# Side-chain requirements of a minibinder against an Actinoplanes NucA/NucB deoxyribonuclease domain-containing protein

Target sequence: MECVIPDYEPPWDVNATNRPTFIRHMQSAEASGLRGFYPGGTPLTRLTDAGLRDQNGNTACPDRVNWPRPPGHSCDEYPFRSTHQGAFTGGGSGRTFDWCQITALPTGITGPNGYSSCMILAGENSSAGGLLNSFYINNRVIENDAFYTWVE

Starting 94-residue minibinder: DKELREHFNKLLDIAEALEKISSPEEIKDELQAALMSISLIAIIYYLKFNFSEEERETIRSFKRKILQYYKEEDFKSARKTLKELIKFLKKILQ

In silico complex, binder last:
């Protein structure tokens, strides 16, 4: 097995047709310096621990009492909670973008450290989450496996 | 659209830089930056304008070609393809 590099998996190939606000957030976050952009960027690494994933999600997207969601929207995070680069396990400060409807986070932040939060359409957020889980299963992305994102 | 113009201008700057550099590492960095700018232009345009499926597919086709040439280190073809994409974008971005 020493001739096989398990981390050469294809990127997560996601299209924008049914989830354009999710894609806009992800690409804005990557363009601001956060990891994952294919090709040539620094990859994300899979995090499987359920408790740490919950901490990632709760850090980037506090509950509705603290952060009311706009109608039809949910809070999205990048890097994904299911990665070591998520808001809690990856550390650093939060950022957002002008169109993301979050006043509690600064805009204009760049650099590789931290995370991004954005209010996006709830159906798109759920759809993208399902696709990401399918990518992990279909490509056997296990704990600490590296992967990238690519938008078709 | 101020945001689209900013990203398009960044893409023009990248194309100009690519004319001047010869280091494979620098060329790859610029092509990566170009792919990021193309991706943002595409999604912002999709969200803000009711563009045709044909226009979407054309941009996707350019992205796939540039990515392939990046991976092959066929920088001559990558530069040529980027210039063709810029012509297309000038047409549709008004």
């Amino acid at each position: 097995m020493e001739c096989v590099i398990p981390d050469y998996e294809p990127p997560w190939d996601v299209n924008a047709t049914n989830r354009p606000t999710f894609i806009r957030h992800m690409q804005s976050a990557e363009a601001s310096g956060l990891r994952g952009f294919y090709p040539g960027g620094t990859p994300l690494t899979r995090l499987t621990d359920a408790g740490l994933r919950d901490q990632n999600g709760n850090t980037a997207c506090p509950d509705r009492v603290n952060w009311p969601r706009p109608p039809g929207h949910s809070c999205d995070e990048y890097p994904f909670r299911s990665t070591h680069q998520g808001a809690f396990t990856g550390g650093g400060s939060g950022r957002t973008f002008d169109w993301c409807q979050i006043t509690a986070l600064p805009t204009g932040i760049t650099g590789p450290n931290g995370y991004s939060s954005c209010m996006i359409l709830a159906g798109e957020n759920s759809s993208a989450g399902g696709l990401l889980n399918s990518f992990y299963i279909n490509n056997r992305v296990i704990e600490n496996d590296a992967f990238y994102t690519w938008v078709e | 659209d101020k945001e689209l113009r900013e990203h398009f201008n960044k893409l023009l700057d990248i194309a100009e830089a690519l004319e001047k550099i010869s280091s494979p590492e620098e060329i790859k960095d610029e092509l990566q930056a170009a792919l990021m700018s193309i991706s943002l232009i595409a999604i912002i345009y999709y969200l803000k304008f009711n563009f045709s499926e044909e226009e979407r597919e054309t941009i996707r086709s350019f992205k796939r070609k540039i990515l392939q040439y990046y991976k092959e280190e066929d920088f001559k073809s990558a530069r040529k393809t980027l210039k063709e994409l810029i012509k297309f974008l000038k047409k549709i971005l008004q």

The target site combined a helical stretch from Pro20 to Ala31, a loop bearing Phe37, Tyr38 and Pro39, and a strand containing Trp150 and Val151. Binder helix 2 lay against the helical stretch and loop, helix 3 reached the loop and strand, and helix 1 contributed a salt bridge to target Arg24.

All structures were modelled, and every effect on binding comes from a computed score rather than an experiment. Each round made binder substitutions in the working design, the best obtained up to that point, and was judged against it.

## Round 1: Y46F

Y46F left predicted affinity essentially unchanged and was not retained. In binder helix 2, Tyr46 had packed on target Pro20 and hydrogen-bonded to the backbone of target Thr17. Phenylalanine preserved only the packing, suggesting that the hydroxyl contributed little.

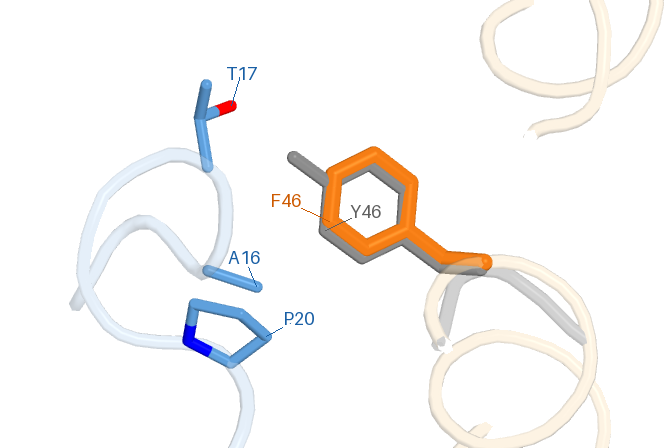
Y46F beside target Thr17 and Pro20, with the old side chain gray, the new one orange and target residues blue. In every panel, a dashed line is a polar contact in that particular model; the description keeps to bonds found in a majority of the models.

## Round 2: L35M, M36R and S39G

L35M, M36R and S39G, all in helix 2, were together inferior by the score. Of the target contacts, Met35 kept Pro39 but lost Phe37, and Arg36 kept Glu30 but lost Ala31 and Phe37. Binder Gln32 also left Phe37. Although Gly39 gained a backbone hydrogen bond to target Gln27, the uncovering of that aromatic ring plausibly outweighed it.

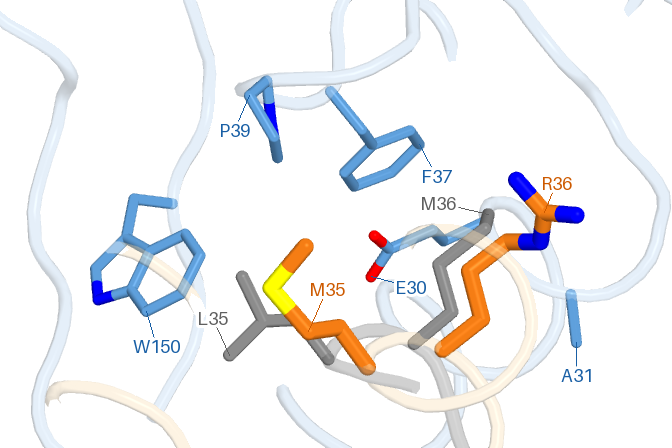
M36R and L35M near target Glu30, Ala31, Phe37 and Pro39.

## Round 3: Q32Y and L35I

Predicted affinity decreased sharply with Q32Y and L35I, and no reliable complex was modelled. Both original helix 2 residues had rested on target Phe37, with Gln32 also bonding to the target's Pro39 backbone. A bulky ring or a β-branched side chain may have fitted this loop poorly.

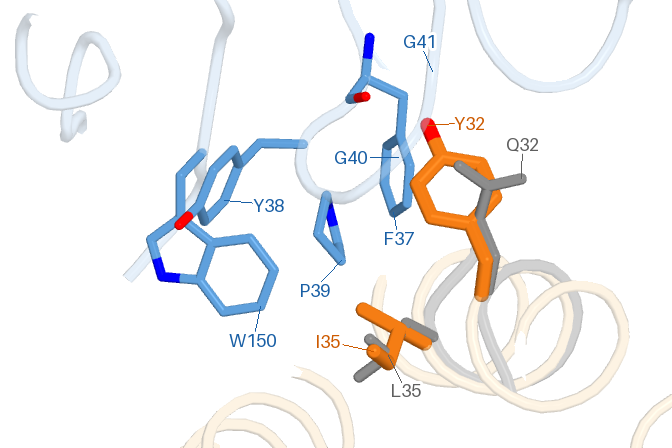
Q32Y and L35I laid onto the earlier pose, near target Phe37 and Pro39.

## Round 4: L40K and Y46N

L40K with Y46N brought a large predicted loss, leaving the binder's placement uncertain. Leu40 had packed on target Gln27, and Tyr46 on target Pro20. Charged and polar replacements presumably weakened these helix 2 contacts, although their individual effects were not separated.

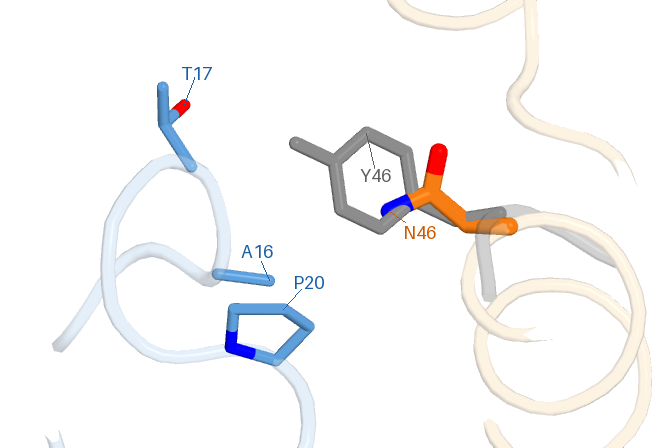
Y46N laid onto the earlier pose, near target Thr17 and Pro20.

## Round 5: L40S

L40S alone was expected to reduce affinity greatly, and it yielded no dependable pose. Serine is small and polar, a poor substitute for leucine against target Gln27. Position 40 therefore appeared to need nonpolar bulk, even though its partner was a polar residue.

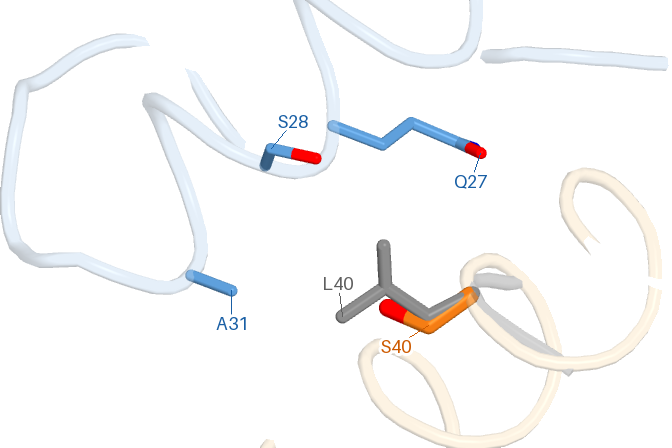
L40S laid onto the earlier pose, near target Gln27, Ser28 and Ala31.

## Round 6: R56Y

R56Y increased predicted affinity and was carried forward. Arg56, in helix 3, had packed against and hydrogen-bonded to target Thr17, whereas tyrosine only grazed target Ala16, Val151 and Glu152. Binder Arg60 gained a hydrogen bond to the Glu152 backbone, but these modest changes did not clearly explain the result.

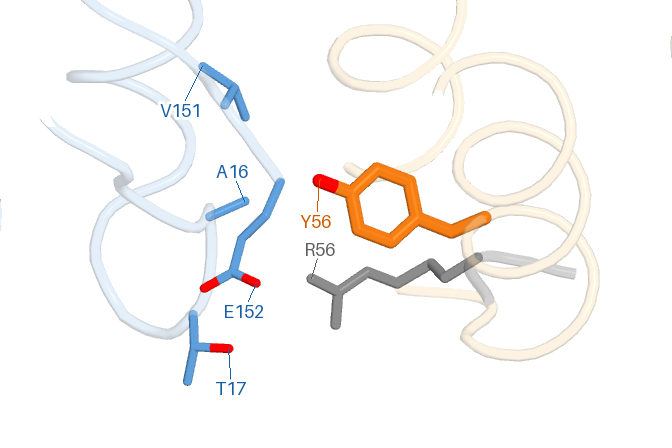
R56Y among target Ala16, Thr17, Val151 and Glu152.

## Round 7: L35H

L35H was far inferior by the score. Leucine had covered target Phe37 and Pro39, but histidine contacted target Trp150 instead, and binder Gln32 lost its hydrogen bond to the loop. New contacts with target Thr17 and Glu152 did not compensate, suggesting that the two nonpolar loop rings were poorly served by a polar imidazole.

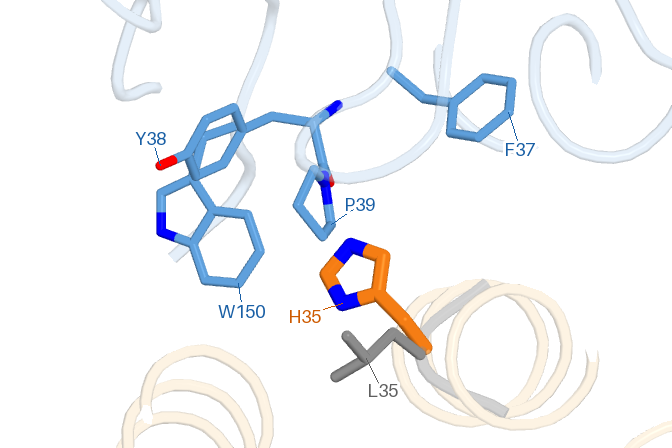
L35H near target Phe37, Pro39 and Trp150.

## Round 8: M36R and L40V

M36R and L40V produced a predicted gain, and both entered the working design. Arg36 retained methionine's packing on target Ala31 and Phe37, unlike in round 2, and hydrogen-bonded to the target's Glu30 backbone. Arginine suits such a role because its aliphatic stem ends in hydrogen-bond donors. Val40 maintained the contact with target Gln27.

Binder Gln32 lost its contacts with target Phe37 and Pro39, but helix 1 engaged further: Lys2 formed a salt bridge with target Asp98, and Glu3 bonded to target Ser28 and Trp99. Neither substitution could be credited alone.

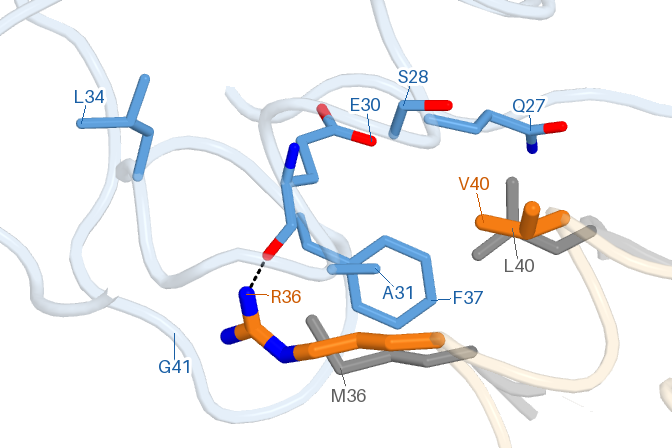
M36R and L40V near target Gln27, Glu30, Ala31 and Phe37.

## Round 9: R36I and S39G

The combination of R36I and S39G decreased predicted affinity. Ile36 packed on target Glu30 and Ala31 but lacked arginine's backbone hydrogen bond and its contact with target Phe37. Gly39 bonded through its backbone to target Gln27, while helix 1 lost its newly acquired interactions. Isoleucine may have been too short and nonpolar to replace arginine.

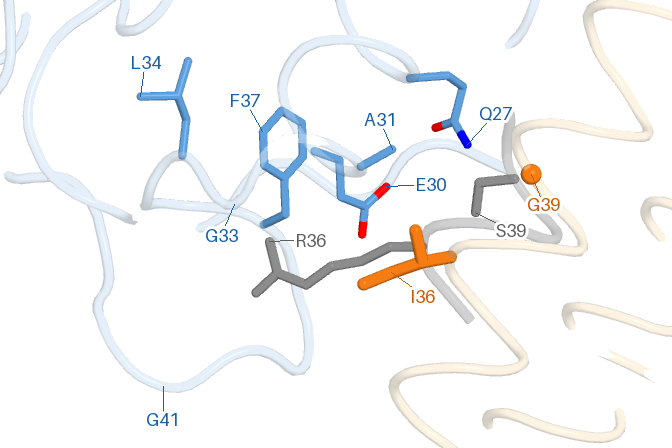
R36I and S39G near target Gln27, Glu30, Ala31 and Phe37.

## Round 10: S39G

S39G by itself made no appreciable difference to the score and was set aside. Glycine largely gave up serine's packing on target Gln27, which binder Ile43 now contacted. This tolerance pointed to R36I as the likelier cause of the preceding loss.

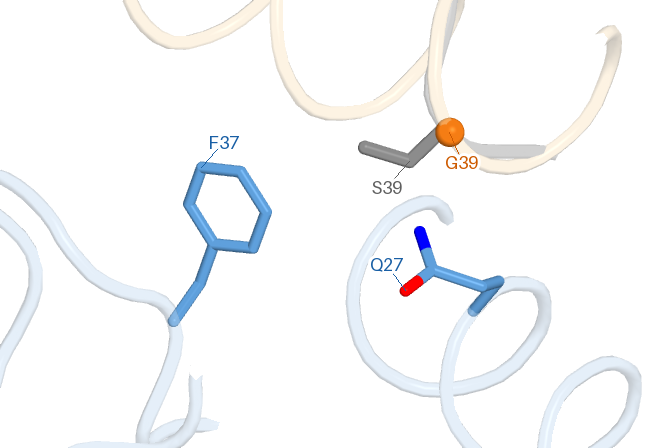
S39G beside target Gln27 and Phe37.

## Round 11: Q32S, S39G and K63Q

Together, Q32S, S39G and K63Q were expected to enhance affinity, and all three were retained. Gln32 had been resting on target Gly40, whereas the shorter serine restored a hydrogen bond to the target's Pro39 backbone. Gly39 only brushed target Gln27, and Gln63, in helix 3, kept lysine's packing on target Trp150 without its charge. Binder Arg60 traded its bond to the target's Glu152 backbone for one to Gln27 and packed on target Val151. The gain could not be assigned to any single substitution.

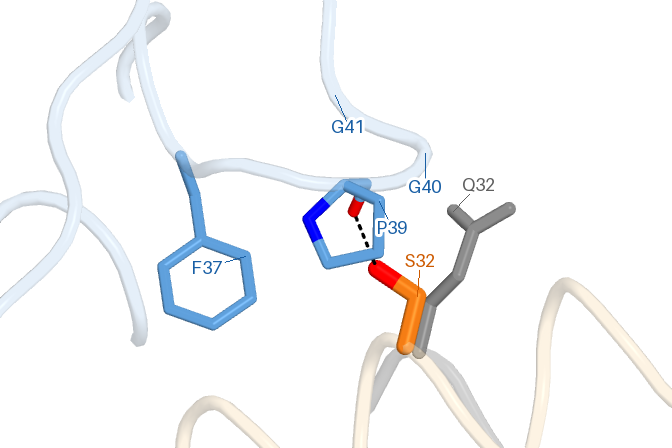
Q32S beside target Phe37, Pro39, Gly40 and Gly41.

## Round 12: E3I, Y46E and F51V

A large predicted loss followed E3I, Y46E and F51V, with no trustworthy model of the complex. Isoleucine could not reproduce Glu3's salt bridge to target Arg24 or its hydrogen bonds to target Ser28 and Trp99. Glutamate replaced the ring on target Pro20 with a charge, while Phe51, in a binder loop, had scarcely reached that proline. Either of the first two changes could plausibly have been damaging.

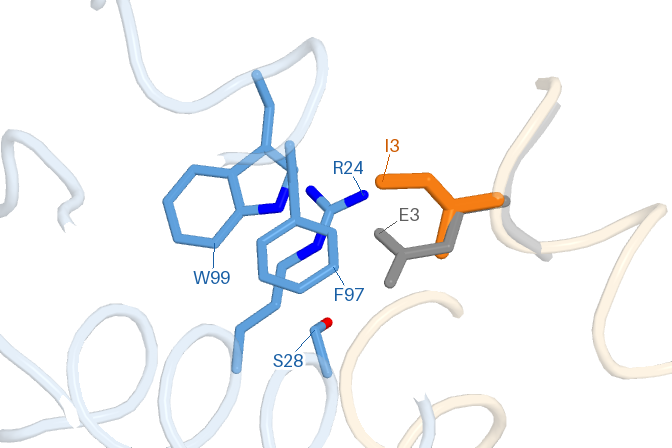
E3I laid onto the earlier pose, near target Arg24, Ser28 and Trp99.

## Round 13: G39L

With G39L, predicted affinity decreased steeply and the binder could not be placed with confidence. Glycine had sat at the edge of contact with target Gln27. Since serine was also tolerated here, leucine probably exceeded the space available between helix 2 and the target.

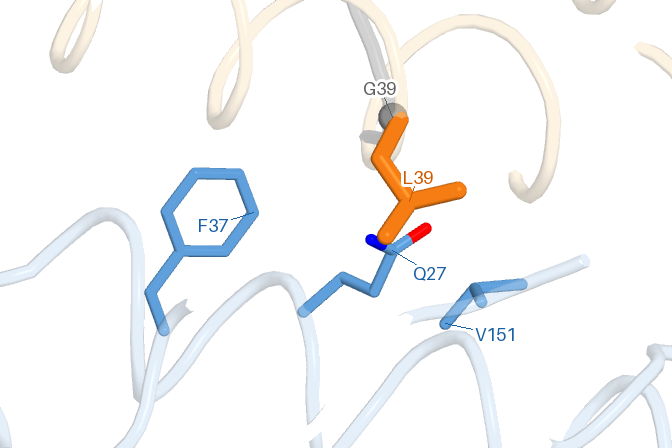
G39L laid onto the earlier pose, near target Gln27, Phe37 and Val151.

## Round 14: R36Y and I44D

The variant carrying R36Y and I44D was markedly inferior by the score. Tyr36 packed on target Glu30, Ala31 and Phe37 but lacked arginine's backbone hydrogen bond. Further along helix 2, Asp44 exchanged isoleucine's packing on target Arg24 for a salt bridge, and binder Glu3 lost its bond to target Trp99. The new charge pair apparently failed to offset these losses.

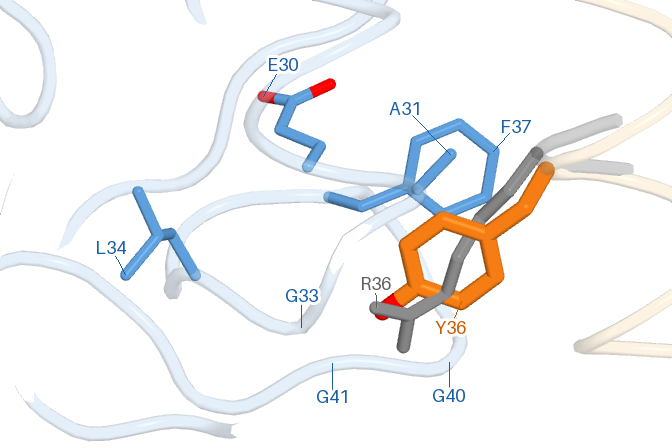
R36Y near target Glu30, Ala31 and Phe37.

## Round 15: H7M and R36F

H7M and R36F were expected to reduce affinity substantially. His7, in helix 1, had just reached target Ala31, and methionine made no persistent contact. Phe36 packed broadly on target Gln27, Glu30, Ala31 and Phe37, yet could not hydrogen-bond to the Glu30 backbone. Binder Lys2 and Glu3 also lost their links to target Asp98 and Trp99, so the wider packing may have come at the expense of polar contacts.

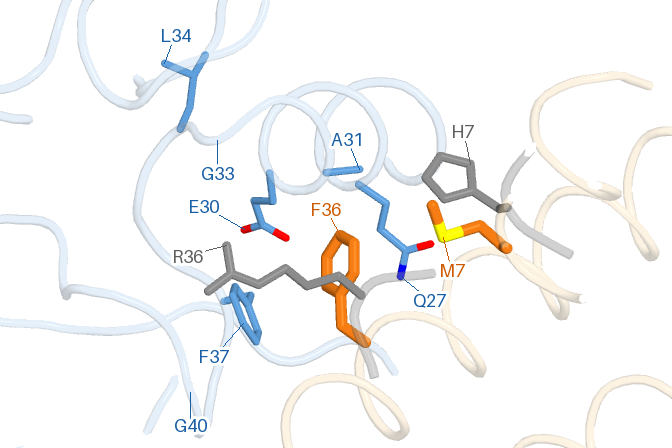
R36F and H7M near target Gln27, Glu30, Ala31 and Phe37.

## Round 16: R36E, I44A and L67A

R36E, I44A and L67A caused a severe predicted loss and gave no credible binding pose. Glutamate would have brought a like charge near target Glu30. The alanines removed side chains that had packed on target Arg24 from helix 2, and on target Tyr38, Pro39 and Trp150 from helix 3. Any of these changes could have contributed.

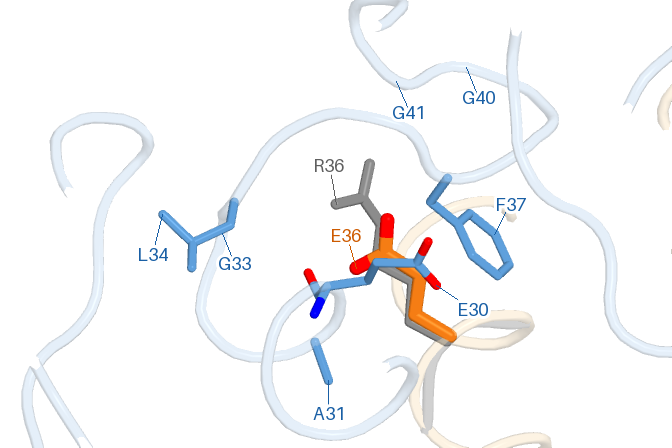
R36E laid onto the earlier pose, near target Glu30, Ala31 and Phe37.

## Round 17: K2Q, L35F and Y70H

Predicted affinity decreased with K2Q, L35F and Y70H. Phe35 still packed on target Phe37 and Pro39, and His70, in helix 3, remained on that proline. Neutral Gln2, however, could not keep the salt bridge to target Asp98, and binder Gln63 left target Trp150. These two losses offered a possible explanation.

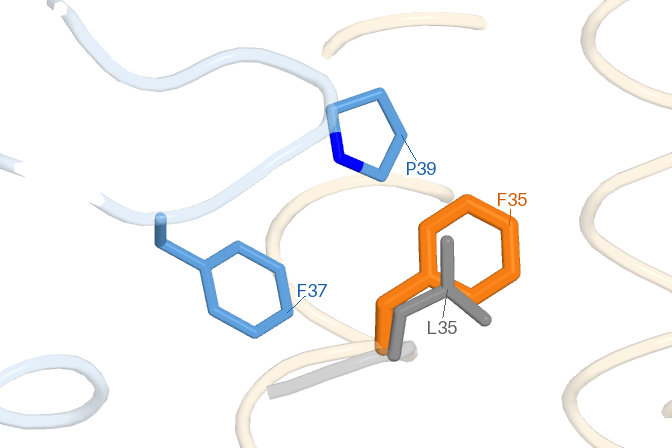
L35F against target Phe37 and Pro39.

## The final design

The best design emerged from round 11 and carried Q32S, M36R, S39G, L40V, R56Y and K63Q. It was far superior to the starting design by the score, and its interface was modelled with confidence.

Final sequence: DKELREHFNKLLDIAEALEKISSPEEIKDELSAALRSIGVIAIIYYLKFNFSEEEYETIRSFQRKILQYYKEEDFKSARKTLKELIKFLKKILQ

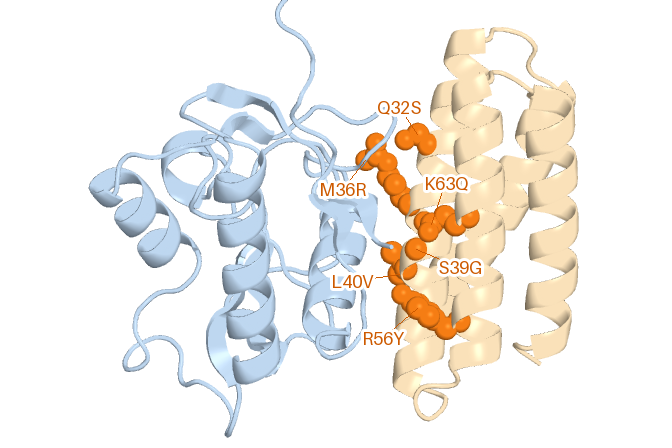
The final complex, with the target pale blue, the binder pale orange and side chains differing from the start as orange spheres.

## Requirements of the target

The predictions favored a largely nonpolar helix 2 face: Leu35 on target Phe37 and Pro39, valine or leucine at position 40 on target Gln27, and Ile43, Ile44, Leu47 and an aromatic residue at 46 across the target's Pro20–Arg24 stretch. Position 39 was best kept small. Arginine at 36, paired with Val40, combined packing with a bond to the target's Glu30 backbone.

Around this core, the favored design placed Lys2 against target Asp98, Glu3 against target Arg24, Ser28 and Trp99, and Ser32 against the target's Pro39 backbone. Helix 3 covered the target's strand and loop with Arg60, Gln63, Leu67 and Tyr70, and tyrosine was preferred to arginine at 56.

The clearest predicted liabilities, each tested alone, were histidine at 35, leucine at 39 and serine at 40. Aromatic, β-branched or acidic residues at 36, and removal of the charges at 2 or 3, also appeared unfavorable, although only in combination with other substitutions.